Q: A lone tyrosine sits in a helix at this site on the target, an XRE family transcriptional regulator from Pseudomonadota.

The target sequence is: MPAPPPSPALQHQFGTRIRELRVAMGMSQEAFADRCGFARTYMSRIETGGANPSINAIKVLADALGVSISALFEGM

The starting minibinder, 89 residues long, is: MSEEEAEEAAEGEEELAGMTEEERRRKVRRTMNLNLEHVRQLKASGKASPEEIQRAIDAAKSALRFYKQVGLVDPELARELLRRIRAVQ

In silico complex, binder last:
Amino acid sequence: MPAPPPSPALQHQFGTRIRELRVAMGMSQEAFADRCGFARTYMSRIETGGANPSINAIKVLADALGVSISALFEGM
Amino acid sequence: MSEEEAEEAAEGEEELAGMTEEERRRKVRRTMNLNLEHVRQLKASGKASPEEIQRAIDAAKSALRFYKQVGLVDPELARELLRRIRAVQ
């Protein structure tokens, strides 16, 4: 049986963007997850493209990063 | 419903399947305490812009809204946390 395709490109692009913005503000993944109120494993899955966050989770991420929701999807 | 099925049904709620009610209440309070203390520190610094302070307030509101959506807060806790957010505005 052929290998399944990788995680959806949108989720991976989004996770990369979140990680880039978090790193740019100088926060560890653990500290950022705590500020958002997310489990550390959930934050890791978001950043690697393994999670499909709800609209409300996306709003939490945007507010914690200090950017608009549209800025999270820039270039997509 | 098995634990596996609960975890697969909700990505943002995987943590719910693994937490007791007391653990969930502690996490909600910890997150809110961190956000509200950050607001207070920004205000006390005298160096934060009004926009920075509002963003910190908005982050606290967004976290509470998410916890309400995923069922991690009861109505009494939600009212308490809203009062605390309003007190720092």
């Amino acid at each position: 049986m052929p290998a399944p395709p990788p995680s959806p490109a949108l989720q991976h692009q989004f996770g990369t963007r979140i990680r880039e913005l978090r790193v740019a503000m100088g926060m560890s993944q653990e500290a950022f997850a705590d500020r958002c109120g997310f489990a550390r494993t959930y934050m890791s899955r978001i950043e690697t493209g393994g999670a499909n966050p709800s609209i409300n989770a996306i709003k939490v991420l945007a507010d914690a990063l200090g950017v608009s929701i549209s800025a999270l999807f820039e270039g997509m | 419903m098995s634990e596996e099925e609960a975890e697969e049904a909700a990505e943002g709620e995987e943590e719910l399947a693994g937490m007791t009610e007391e653990e969930r209440r502690r996490k909600v309070r910890r997150t809110m305490n961190l956000n509200l203390e950050h607001v207070r520190q920004l205000k006390a610094s005298g160096k934060a812009s009004p926009e920075e302070i509002q963003r910190a307030i908005d982050a606290a509101k967004s976290a509470l809204r998410f916890y309400k959506q995923v069922g991690l807060v009861d109505p009494e806790l939600a009212r308490e946390l809203l009062r605390r957010i309003r007190a720092v505005q």

What kind of evidence is there for its variants?

A: Every structure and effect here is predicted, and none comes from measurement. Each variant is built on the best design so far, the reference, and compared with it.

Q: Is H38F, in the binder's second helix, something I'd regret ordering?

A: Probably; predicted binding gets worse. A polar ring becomes a hydrophobic one, but neither version has a reliable placement on the target, so contacts can't explain the loss.

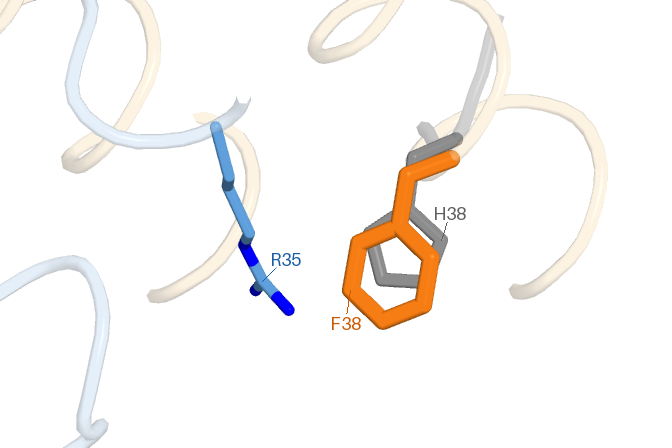
H38F is shown near target R35, with the old side chain gray, the new one orange and the target blue. The close-ups each come from a single predicted structure, whose polar contacts are dashed; the text goes by what most predictions agree on, which may be fewer bonds.

Q: What's E14W, in the first helix, likely to do to binding?

A: Likely nothing. With either the acid or the large aromatic ring, the binder's position remains uncertain. The start stays the reference.

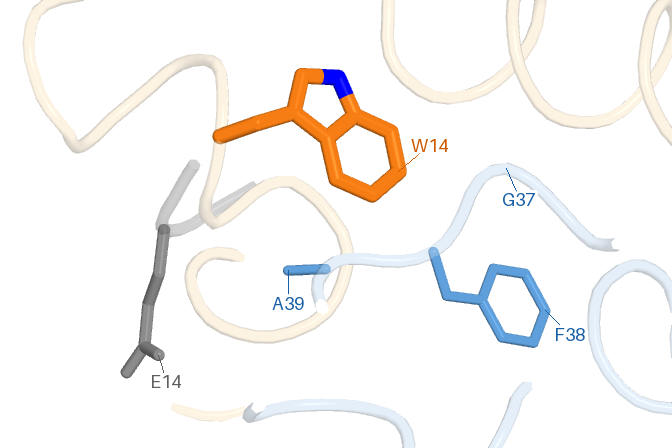
E14W is shown with the binders overlaid, beside target G37, F38 and A39.

Q: Does G12M, in the same helix, do anything to binding at all?

A: Yes, it's predicted to strengthen it. The binder now docks convincingly, with M12 against F38 and A39 in a target loop. Methionine plausibly supplies hydrophobic contact that glycine can't, and may also steady the helix. This variant becomes the reference.

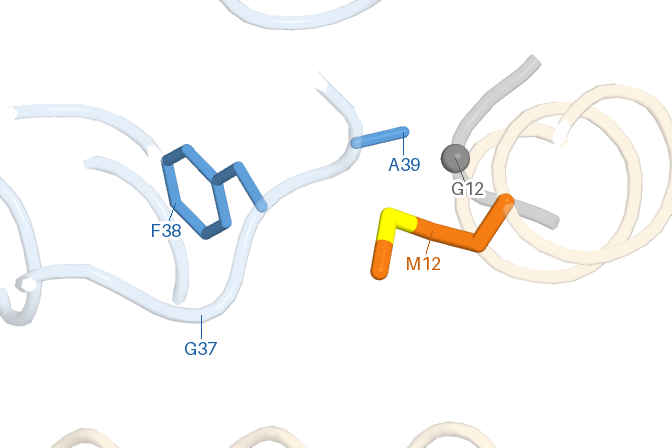
G12M is shown with the binders overlaid, beside target G37, F38 and A39.

Q: What would you expect from R55L, in the third helix?

A: Probably no change in binding. Arginine and leucine both rest against target G66, which suggests this contact needs no charge. R55 stays.

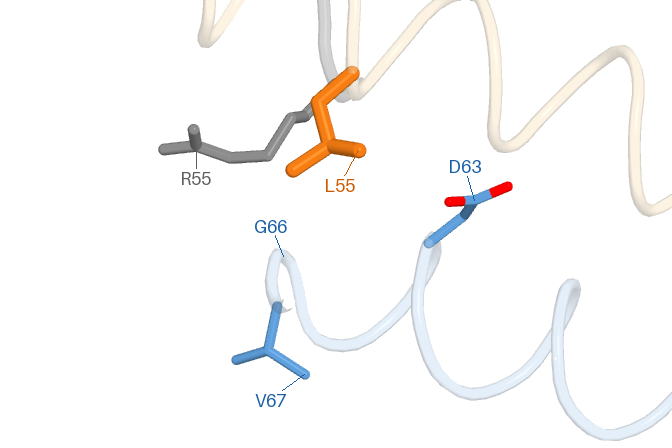
R55L is shown with target D63, G66 and V67.

Q: Would I regret ordering R55K instead?

A: Probably; predicted binding gets far worse. Arginine lies against target G66, whereas lysine leaves the binder without a dependable placement. Keeping the charge apparently isn't enough, though the contacts don't explain why leucine is tolerated and lysine isn't.

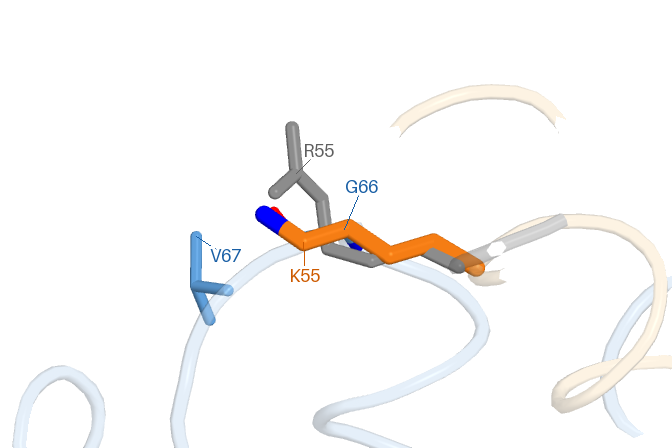
R55K is shown with target G66 and V67.

Q: What's D58Y, a turn further along, likely to do?

A: Likely diminish binding. The aspartate only grazes target D63, yet with tyrosine the docking becomes uncertain. A rigid ring may be hard to fit at this edge.

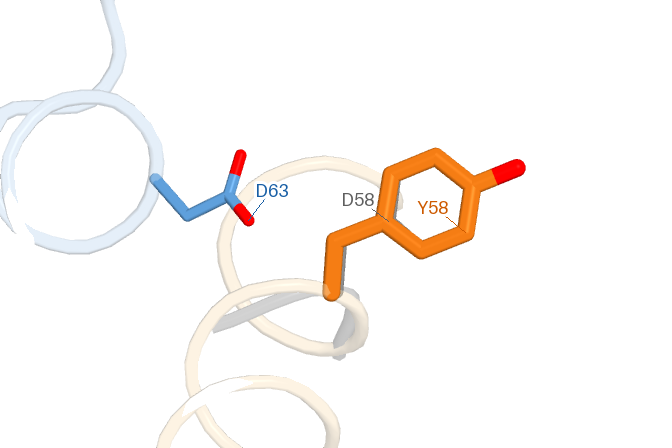
D58Y is shown with target D63.

Q: Does S62W, also in the third helix, affect binding?

A: Yes, it's predicted to weaken it greatly. The serine fits against target V60 and hydrogen-bonds to target D63, while the tryptophan variant has no clear binding arrangement. It probably overfills a space suited to a small hydroxyl.

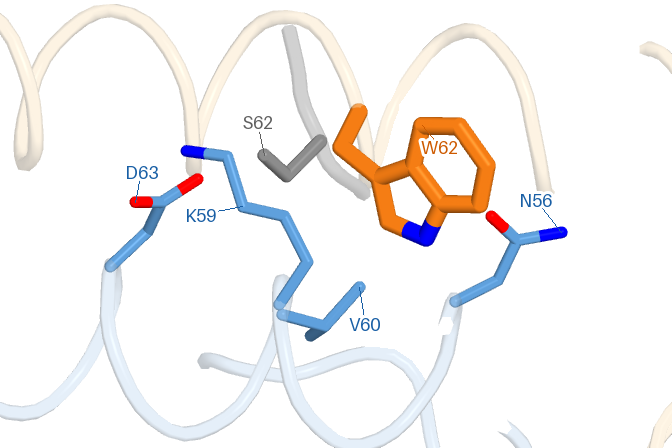
S62W is shown with target N56, K59, V60 and D63.

Q: What would you expect A59Y, a turn earlier, to do to binding strength?

A: Probably weaken it sharply. The alanine sits against target D63, and with tyrosine no trustworthy complex emerges. The binder and target helices may approach too closely here to admit a ring.

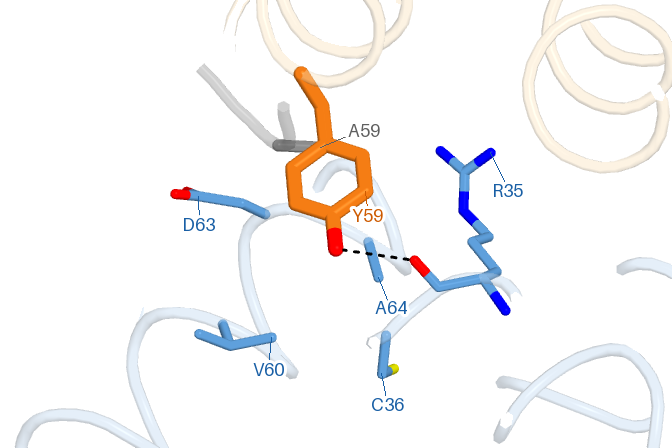
A59Y is shown with target R35, C36, V60, D63 and A64.

Q: Is D58M something I'd regret, binding-wise?

A: Not really; predicted binding is about unchanged. Methionine brushes target K59 as well as D63, and its flexibility may be why it fits where tyrosine doesn't. Elsewhere, binder E15 trades a hydrogen bond to target T41 for a salt bridge with target R40. The reference keeps D58.

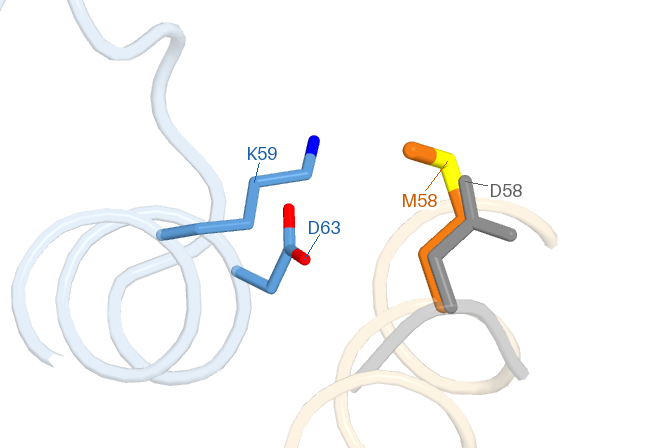
D58M is shown with target K59 and D63.

Q: What's S62N likely to do to binding?

A: Likely diminish it. Serine's fit against target V60 and D63 gives way to an uncertain placement. Asparagine can hydrogen-bond too, so size or geometry seems to matter, consistent with the heavier penalty for tryptophan.

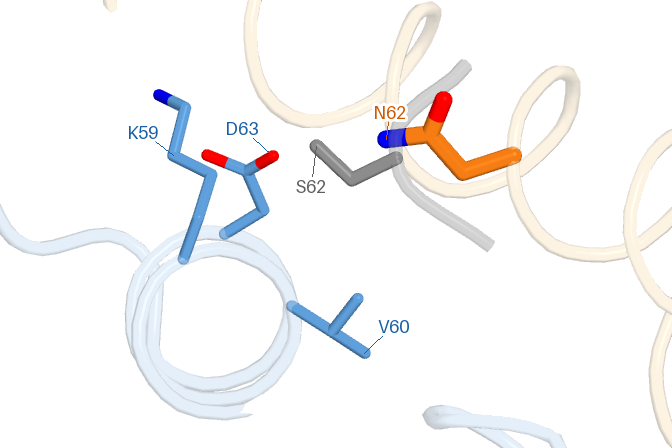
S62N is shown with target K59, V60 and D63.

Q: Does T31G, in the second helix, do anything at all?

A: Not really, it's predicted to be neutral. Threonine hydrogen-bonds to the backbone of target D34 and meets target G37; glycine only skims target D34 and R35. Binder F66 shifts from target V60 to G37, binder L34 leaves target D34, and binder Y67 loses its hydrogen bond to the G37 backbone. Why those losses cost so little is unclear. T31 stays.

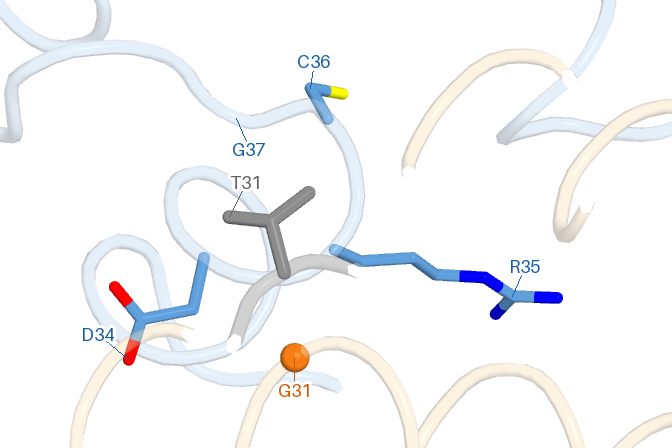
T31G is shown with target D34, R35, C36 and G37.

Q: What would you expect of N35V, on that helix's next turn?

A: Probably much weaker binding. The asparagine hydrogen-bonds to the backbone of target R35, and with valine the binder can't be placed reliably. Valine's branched, nonpolar side chain can't make that bond, a plausible cause of the loss.

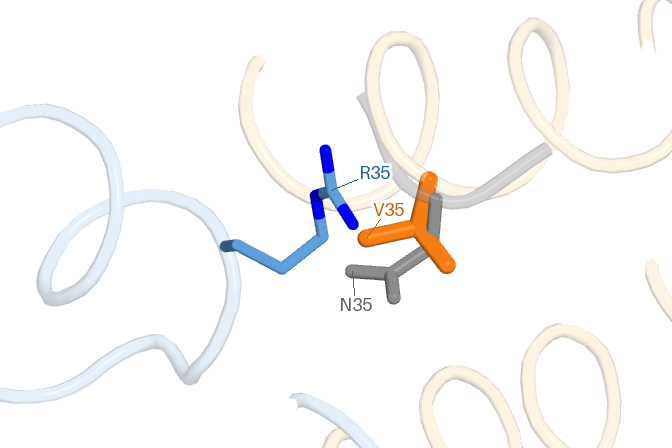
N35V is shown with the binders overlaid, beside target R35.

Q: Would I regret ordering E8D, in the first helix?

A: No, it greatly improves predicted binding. Both acids hydrogen-bond to target Y42 and to the side chain and backbone of target S54. Aspartate still nestles against S54 but no longer against Y42. Meanwhile, binder E11 gains contact with target R45, and binder E15 loses its hydrogen bond to target T41. The shorter side chain may hold the same bonds with less freedom to give up, though the contacts alone don't explain so large a gain. E8D joins G12M in the reference.

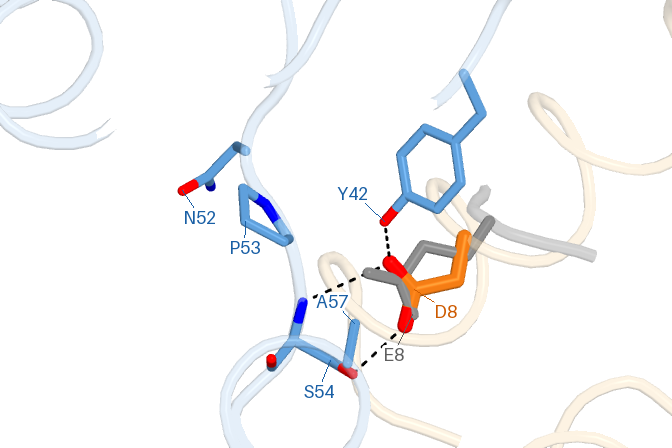
E8D is shown with target Y42, N52, P53, S54 and A57.

Q: What's E5S, a turn earlier, likely to do to binding?

A: Likely nothing. Glutamate hardly reaches target S54 and N56, and serine makes no lasting contact, so the position looks peripheral. Binder D8 also loses its packing against target S54, at no evident cost. The mutation isn't kept.

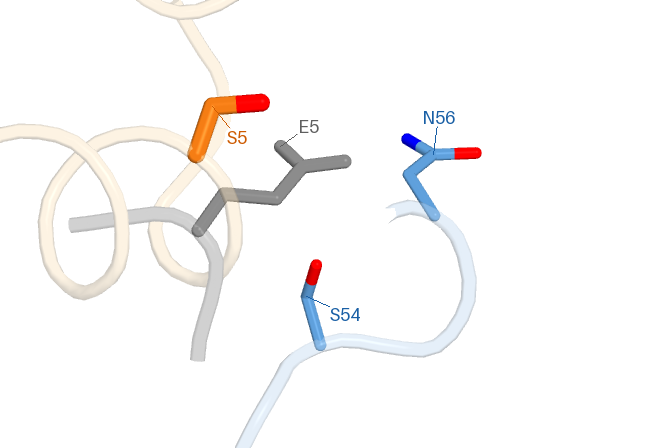
E5S is shown with target S54 and N56.

Q: Does A63V, in the binder's third helix, change binding?

A: Yes, it's predicted to strengthen it. Alanine scarcely reaches target C36 and V60, whereas valine settles against C36, probably filling a small hydrophobic gap. Binder R65 gains contact with target N56 and binder Q69 a hydrogen bond to target S54, while binder T31 loses its bond to the target D34 backbone. The reference takes on A63V.

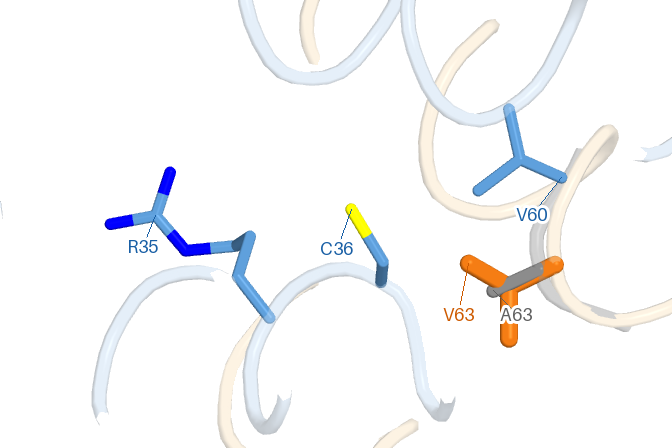
A63V is shown with target R35, C36 and V60.

Q: What would you expect M12W, back in the first helix, to do to binding?

A: Probably weaken it. Tryptophan keeps methionine's contacts with target F38 and A39 and adds G37, while binder Q69 gains packing against target N56. Those extra contacts don't account for the decline; perhaps flexible methionine follows the loop better than a rigid ring does. M12 stays.

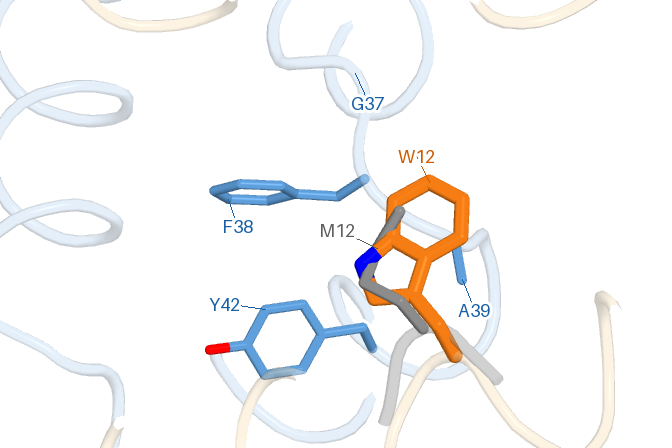
M12W is shown with target G37, F38, A39 and Y42.

Q: Which design comes out best overall?

A: The one carrying E8D, G12M and A63V. It's predicted to bind far better than the start, with a confidently modelled interface.

Its sequence is: MSEEEAEDAAEMEEELAGMTEEERRRKVRRTMNLNLEHVRQLKASGKASPEEIQRAIDAAKSVLRFYKQVGLVDPELARELLRRIRAVQ

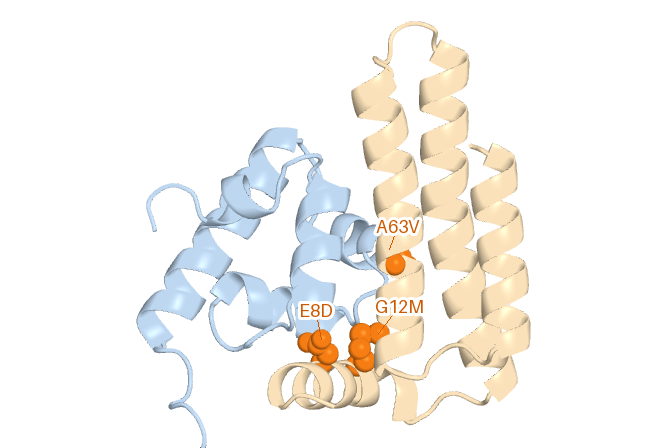
The whole final complex is shown with the target pale blue, the binder pale orange and the side chains that differ from the start as orange spheres.

Q: So what does this target want from a binder?

A: The predictions favor contributions from three binder helices. In the first, they favor a short acid at position 8 to hydrogen-bond with target Y42 and S54, and a flexible hydrophobic side chain at 12 against target F38 and A39. In the second, they favor asparagine at 35, bonding to the backbone of target R35. In the third, they favor small residues facing the target helix, alanine at 59 and serine at 62, with valine at 63 against target C36 and either arginine or leucine at 55.

The modelled interface also has binder F66 against target F38, A57 and V60, and salt bridges from binder E11 to target R45 and from binder R30 to target D34, though no variant tests those positions.

The predictions argue against aromatic replacements at binder positions 12, 38, 58, 59 and 62, and against glycine at 12, valine at 35, lysine at 55 and asparagine at 62.